The target was an invasion protein from Hyphomicrobiales: MWRVGLSPRSALFLLVAAAVSPASLAPAQQPAPLTRPATPLPPGTSVAPAPAPLFPNGASSVVETFGDWTVDCRAAEGRKLCLLAQSQGDTRSGQRVFAIELRAPREGRSDGTILMPFGLKLENGAILKLDDKDLGQGVRFSTCVPAGCLLPVSFPKVATDAMTSATKLTVAALSLSSGEAVTFNVTLNGFSAALARAAQLGD

The starting binder was a nanobody: QVQLAESGGGLVQPGGSLRLSCSASGGIVIIHYMGWYRQAPGKQRELVASIRIKGPENTNYADSVKGRFTISRDNVEKRVYLEMNNLKPEDTAVYYCNAWTLRGDYWGQGTQVTVSS

Folding the sequences together gives this model.
């Protein structure tokens, strides 16, 4: 409140001082690293960001099916993404009801996303079971998008190892209107081969 | 930034056939379903056919095209086709390719199909 107190002259001076801002404030000088890469790199030294074709035969994408799972790897815009995926849904209406995408394992974890239909009790999250055994704590919904509601997942190696020897992964949430379980049984037919291939392609 | 490119539209006589093709490129978003929609002048866009890309193949057709149209996908799941047989004047529309992803739908620019004698 009382810091109003700037004399007109001070205000003027402050405006001039604002010219200082230049440096301090945003600039960043330039990104920075104008300090020359120290080591005189040999000409032609490859730089990590080269988005070389990272897949066999120089391909920029790979799509391979293993049972009920599809490995889909793409490289575009300097980025690489390798996933294994499965979808289920009511195709007669064109409505997509369930999908799961898992990334190739990195640092001992396979991160991914589950999509479930609208109309669920989002606060209760979803539970995961592996051949009718609870896989641990459930997962929480993060947000809903036009395609449905999303649940980020992260499976440690112990979980993916168990999935390679299991038959199905069950994902269940509660219907908002009925309170009953809405359940999707994700077949794990081909999961082990798909996971291994995605890891190999993502090396 | 998935981009869809349609081809194969044109003018054909009643009872004729056309094959539409759609290729998907660009982006790193995973496509789970692809399909064809159509819109005739003064009408709402409607589903014609859809096919699952990720997981076991599964197809869905509008009742008005069952038995006449067939949707299919290639082995590497980068292209889908719509075989349209026994075409009728009421099939006249702009046909749009669609790709469904967890980030939303992507649409092609459309290709005109005209069935007229």

Residues are numbered sequentially along each chain, not by an antibody scheme. The site lay mainly on the target's strands, where the charged Asp72 and Glu101 sat among nonpolar residues such as Leu83, Ala85 and Leu115, and it extended into the loop from Gly89 to Arg92. All structures and binding changes here came from computation, not experiment. Each step edited the best design so far, called the baseline.

## Step 1: L102R

In the binder's CDR3, Leu102 rested against the target's Glu101, Thr113 and Leu115. Swapping in arginine was predicted to impair binding severely, and the baseline stayed. No reliable pose emerged. Although Glu101 offered an opposite charge, this spot probably depended more on nonpolar packing.

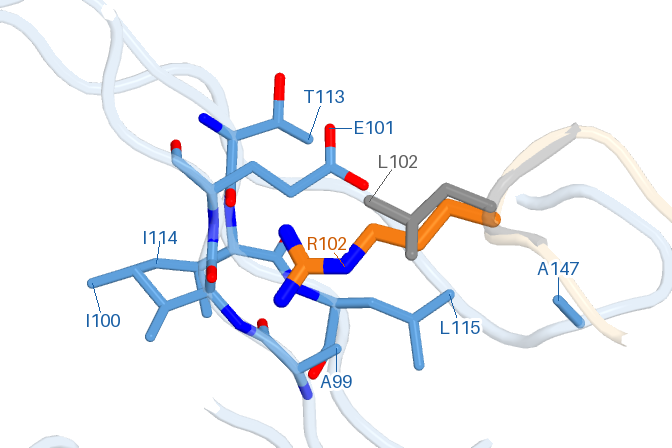
L102R laid onto the baseline pose near Glu101, Thr113 and Leu115, with the old side chain gray, the new one orange and target residues blue. In every panel, a dashed line is a polar contact in that particular model; only those that persist from model to model count as bonds in the text.

## Step 2: P56K

Pro56, in CDR2, lay against the target's Asp68. With lysine there, computed binding went up, and the edit was kept. Lys56 only grazed Asp68, but the pose shifted: the binder's Tyr33 gained a hydrogen bond to the backbone of target Gln88, and its Arg52 packed against that residue. Removing the rigid proline may have let the loop settle differently.

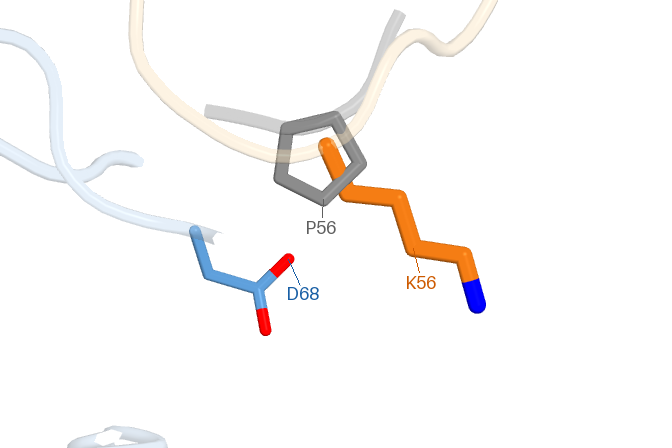
P56K beside the target's Asp68.

## Step 3: G104D

Gly104 in CDR3 had no lasting contact with the target. Aspartate at this position sent computed binding sharply down and was dropped. The variant had no dependable pose, and lost contacts could not explain why. The loop may need a backbone shape that glycine adopts easily.

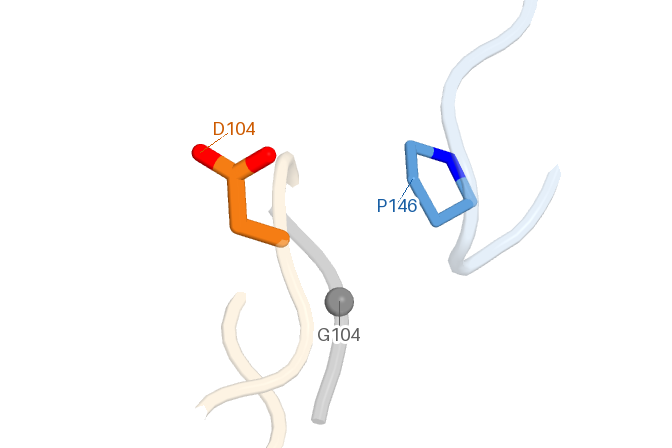
G104D with the target's Pro146.

## Step 4: R103Y

Next door, Arg103 also lacked a steady target contact. Tyrosine was predicted to improve binding and joined the baseline. Its ring packed against the target's Leu150, a nonpolar surface likely better suited to an aromatic group than to a charged one.

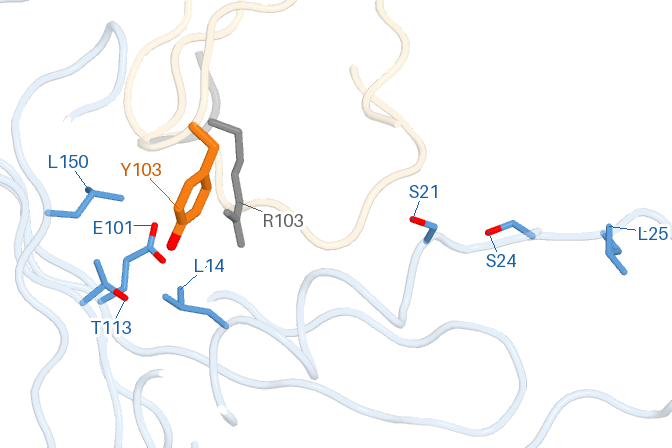
R103Y near the target's Leu150, Thr113 and Glu101.

## Step 5: I30M, Y33L and L102E

In CDR1, Ile30 touched the target's Asp72, Leu83 and Glu101, while Tyr33 leaned on Thr91 and hydrogen-bonded to the backbone of Gln88 and Gly89. CDR3's Leu102 still met Glu101, Thr113 and Leu115. Changing all three drove computed binding far down, so none was kept.

No trustworthy pose remained. Leucine could not make the tyrosine's hydrogen bonds, and glutamate would have faced the like charge of target Glu101, but the blame could not be apportioned.

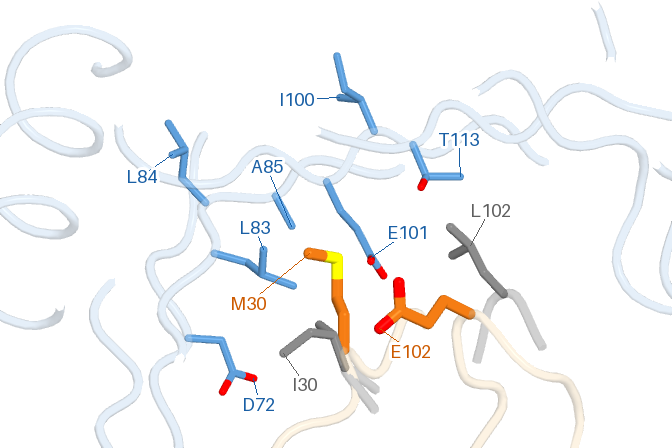
L102E and I30M laid onto the baseline pose near the target's Asp72, Leu83, Glu101 and Thr113.

## Step 6: Y33F

This edit removed only the hydroxyl of Tyr33, the binder's link to the backbone of target Gln88 and Gly89. It was predicted to impair binding, and tyrosine stayed. In a shifted pose, Phe33 packed against Ser87, Gly89, Thr91 and Val97, while the binder's Arg52 lost touch with Gln88. Packing apparently could not replace the hydrogen bonds.

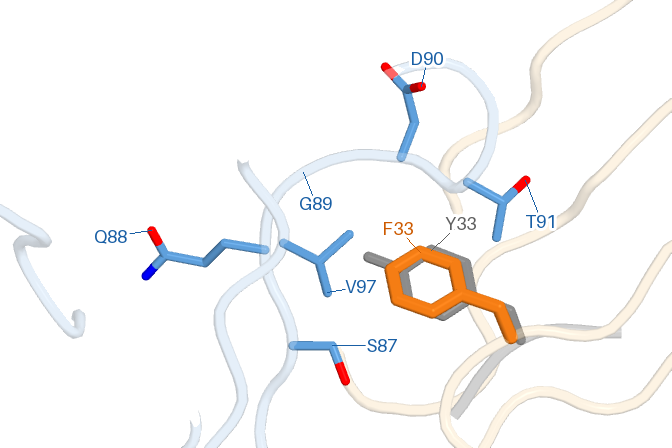
Y33F beside the target's Ser87, Gln88, Gly89, Thr91 and Val97.

## Step 7: I28R and Y103W

Ile28 in CDR1 sat on the target's Leu81, and Tyr103 in CDR3 on Leu150. Computed binding went down for this pair, leaving the baseline as it was. Trp103 reached Val145 as well as Leu150, but Arg28 only brushed Ala76 and Leu81. The binder's Tyr33 and Arg52 also lost contacts with Gln88, which may have outweighed the larger ring's packing. Either edit could have been responsible.

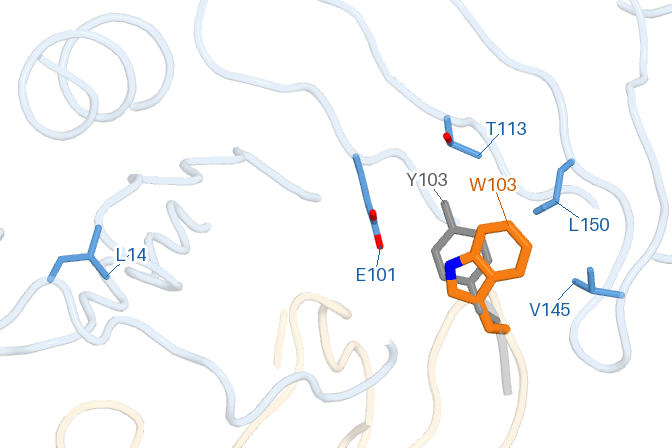
Y103W near the target's Val145 and Leu150.

## Step 8: I30V and K54T

Ile30 packed against the target's Asp72, Leu83 and Glu101. Lys54, in CDR2, formed a salt bridge with Asp72, touched Thr70 and Ala85, and bonded to Ser87 through its backbone. Together, the shorter replacements were predicted to improve binding, and both were carried forward.

Val30 kept the same partners. Thr54 gave up the salt bridge but retained the backbone bonds, touched Gln86 and added a side-chain hydrogen bond to Ser87. Threonine often suits strand-like backbone pairing, which may have helped, though neither edit was tested alone.

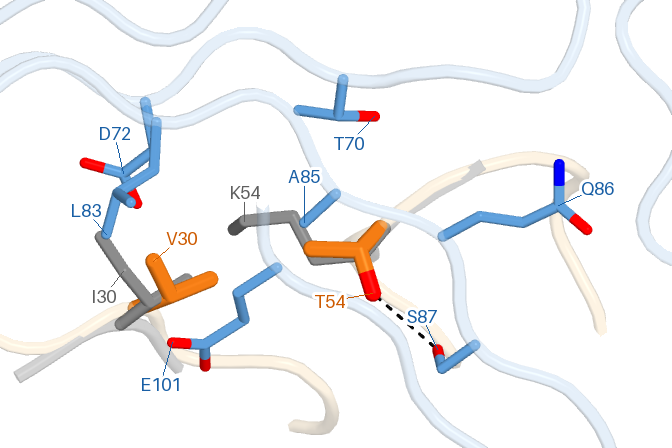
K54T and I30V among the target's Thr70, Asp72, Leu83, Ala85, Ser87 and Glu101.

## Step 9: V29W, N58H and N98W

CDR1's Val29 made a backbone hydrogen bond to the target's Arg74, CDR2's Asn58 had no regular partner, and CDR3's Asn98 hydrogen-bonded to Arg92. The three edits raised computed binding and entered the baseline. Trp29 hardly met Arg74, but His58 packed against Asp90 and hydrogen-bonded to it, and Trp98 rested on Thr91. Closer engagement of that target loop was one possible reason.

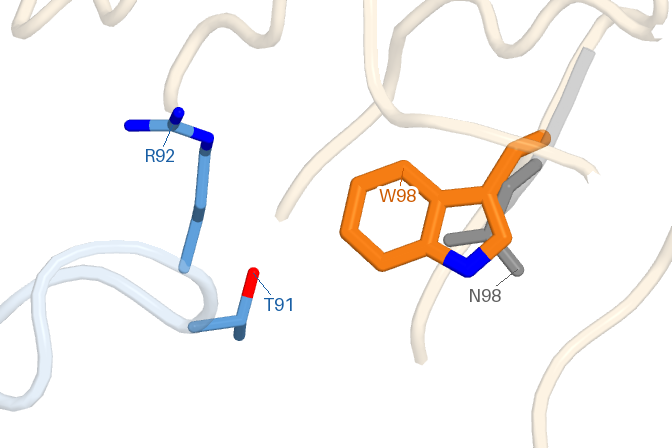
N98W beside the target's Thr91 and Arg92.

## Step 10: I31S, Y33D and R52G

Ile31 in CDR1 only skimmed the target's Asp72. Tyr33 bonded to the backbone of Gly89 and touched Thr91, while CDR2's Arg52 bonded to the backbone of Ser87 and Gly89 and packed along Ser87 and Gln88. The predicted result was a large drop in binding, and the set was discarded. The pose became uncertain, plausibly because the side chains holding this stretch of backbone were removed together.

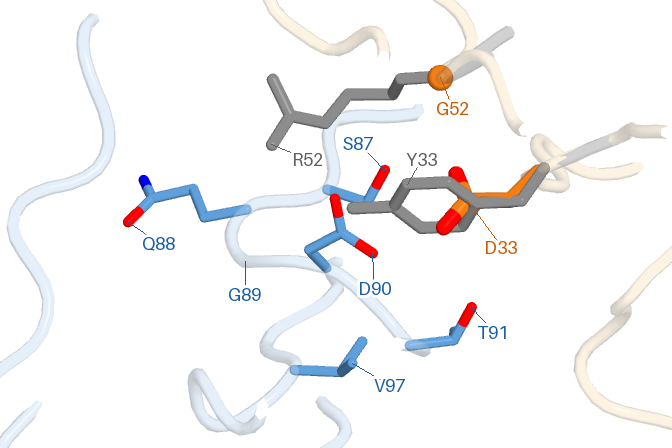
Y33D and R52G laid onto the baseline pose along the target's Ser87 to Thr91.

## Step 11: W29V

Trp29, in marginal contact with the target's Arg74, went back to valine. Computed binding was essentially unchanged, so the baseline retained tryptophan. Val29 recovered its backbone hydrogen bond to Arg74. This suggested that the gain in step 9 came from His58, Trp98 or both.

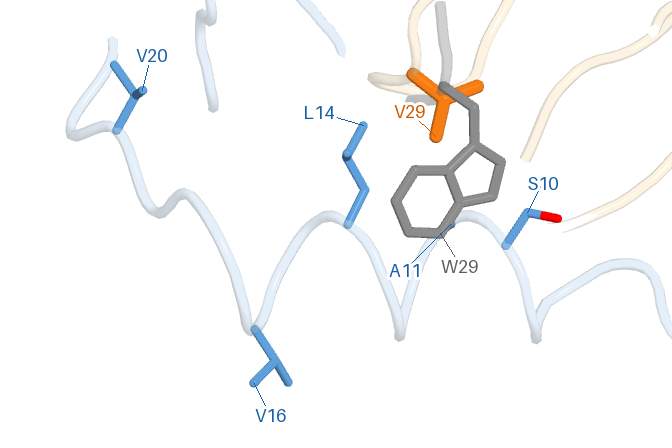
W29V with the target's Ala11, Leu14, Val16 and Val20.

## Step 12: I53R

Ile53, in CDR2, hydrogen-bonded through its backbone to the target's Thr70. Arginine was predicted to impair binding and was not adopted. Arg53 made only glancing contact with Val63 and Thr70. In the binder's framework, Lys78 gained a salt bridge to Asp72 but lost its bond to Ser61, and Asn75 let go of Val63 and Thr65. The longer side chain may have disturbed how this edge sat.

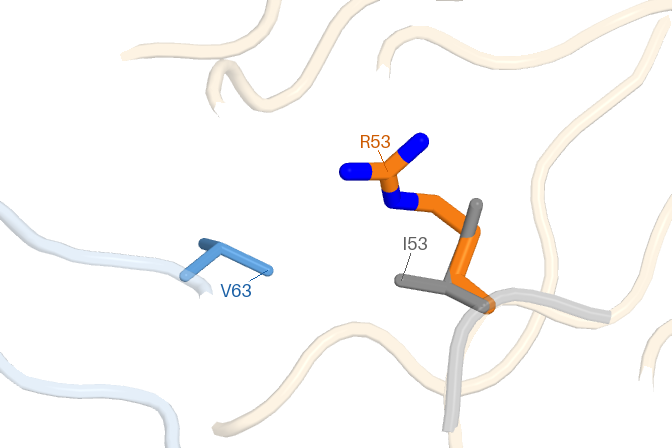
I53R near the target's Val63.

## Step 13: G26P

At the start of CDR1, Gly26 formed a backbone hydrogen bond with the target's Arg74. Proline left computed binding about level, and glycine remained. Pro26 lightly touched Ser61 and Arg74. The binder's His58 and Trp98 also lost their hold on Asp90 and Thr91, so those particular contacts did not appear essential.

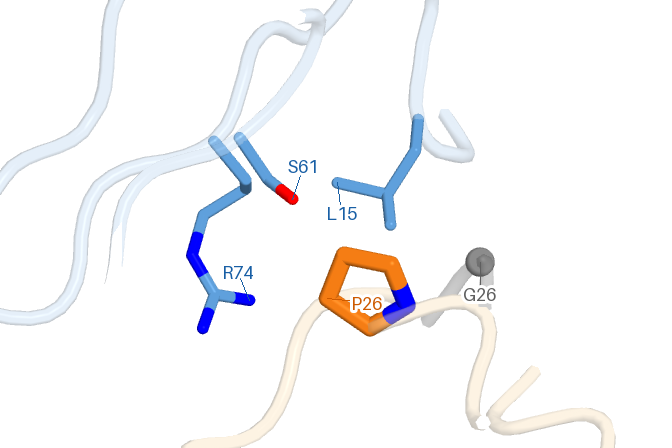
G26P near the target's Ser61 and Arg74, with the old binder laid onto the new pose.

## Step 14: I53Y and L102M

Ile53 still had its backbone bond to the target's Thr70, and Leu102 lay against Glu101 and Leu115. Computed binding fell steeply with these edits, and neither was retained.

Met102 spread across a wider patch, including Ala99 and Leu150, and Tyr53 bonded to the backbone of Asp68 and Ser87. However, the binder's Thr54 lost its backbone pairing with Ser87, and Arg52 its bond to Gly89. As in step 12, a larger residue at 53 may have unseated nearby contacts, though methionine's share was unknown.

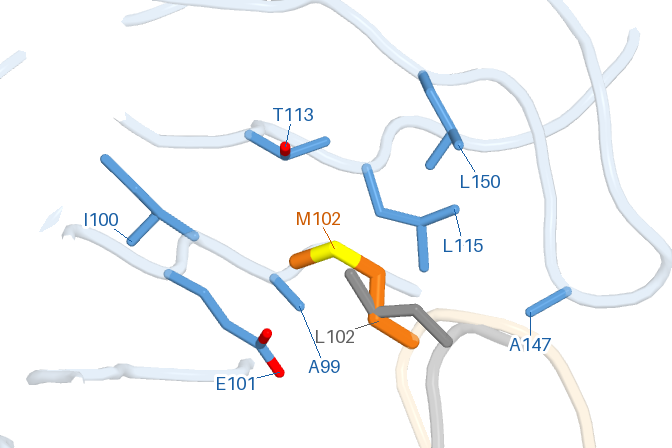
L102M among the target's Ala99, Glu101, Thr113, Leu115 and Leu150.

## Step 15: I28L, V30Q and Y33D

All three positions lay in CDR1. Ile28 grazed the target's Arg74, Ala76 and Leu81, Val30 packed against Asp72, Leu83 and Glu101, and Tyr33 held Gly89 and Thr91. The combination was predicted to impair binding, so the baseline stood. Leu28 settled on Leu81 and Gln30 hydrogen-bonded to Asp72, but Asp33 found no stable partner. Given step 6, losing the tyrosine was a likely contributor.

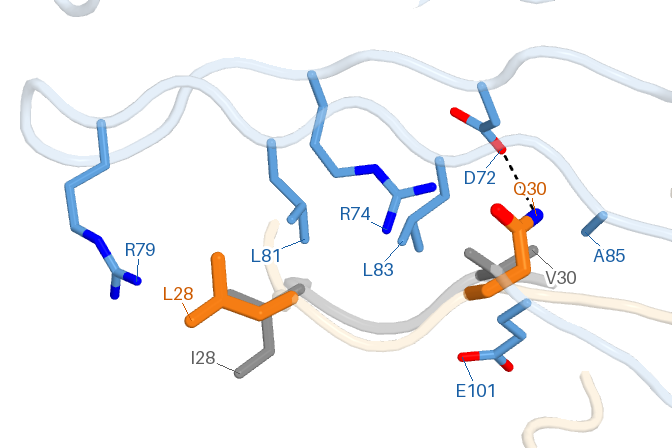
V30Q and I28L near the target's Asp72, Leu81, Ala85 and Glu101.

## Step 16: L102D

Aspartate replaced Leu102, which packed against the target's Glu101 and Leu115. Computed binding went down dramatically, and leucine stayed. No convincing pose was found. Since arginine had fared similarly, the likely problem was trading nonpolar packing for a charge of either sign, perhaps compounded here by repulsion from Glu101.

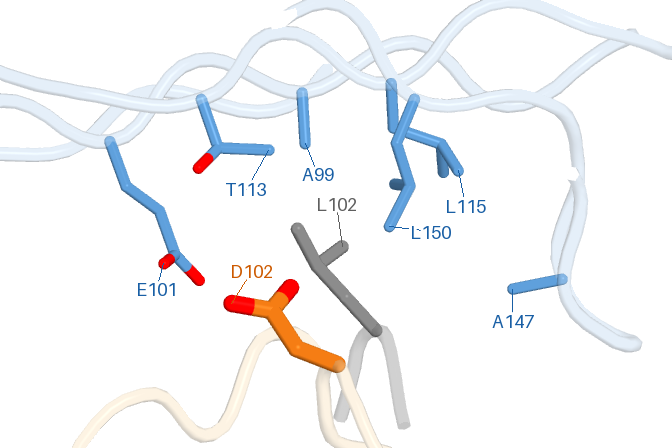
L102D laid onto the baseline pose near the target's Glu101, Thr113 and Leu115.

## What this target wants

The best design came from step 9 and was predicted to bind far better than the start. It carried V29W, I30V, K54T, P56K, N58H, N98W and R103Y: QVQLAESGGGLVQPGGSLRLSCSASGGIWVIHYMGWYRQAPGKQRELVASIRITGKEHTNYADSVKGRFTISRDNVEKRVYLEMNNLKPEDTAVYYCWAWTLYGDYWGQGTQVTVSS

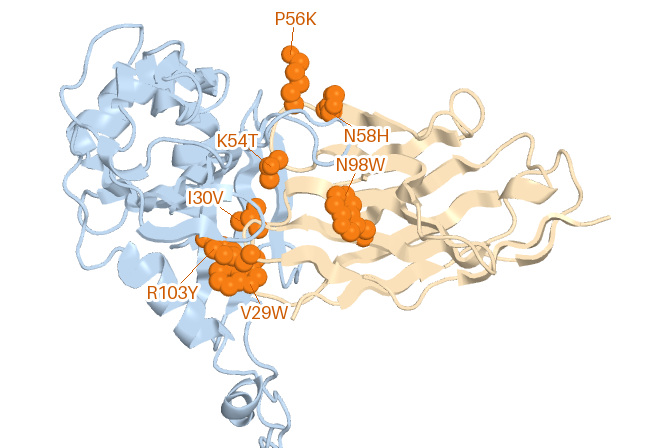
The final complex, with the target pale blue, the binder pale orange and the side chains changed from the start as orange spheres.

The predictions favored hydrogen bonds to the target's backbone from Ser87 to Gly89. On the binder, that meant tyrosine with its hydroxyl at 33, arginine at 52, and backbone pairing at 54, where threonine served without a salt bridge.

They also favored nonpolar and aromatic packing from CDR3: Leu102 against the target's Leu115 and Glu101, and Tyr103 against Leu150. The binder's Trp100, never edited, covered Val97, Leu115 and Ala147. A compact nonpolar residue fit at binder position 30, beside target Leu83. His58 and Trp98 were favored as part of a set, while positions 26 and 29 tolerated the swaps tried.

The predictions argued against a charge at binder position 102, aspartate in place of Gly104, removing the hydroxyl at 33, and replacing Ile53 with larger side chains. Extra contacts at an edited residue did not ensure better computed binding, particularly when bonds to the target's backbone were lost.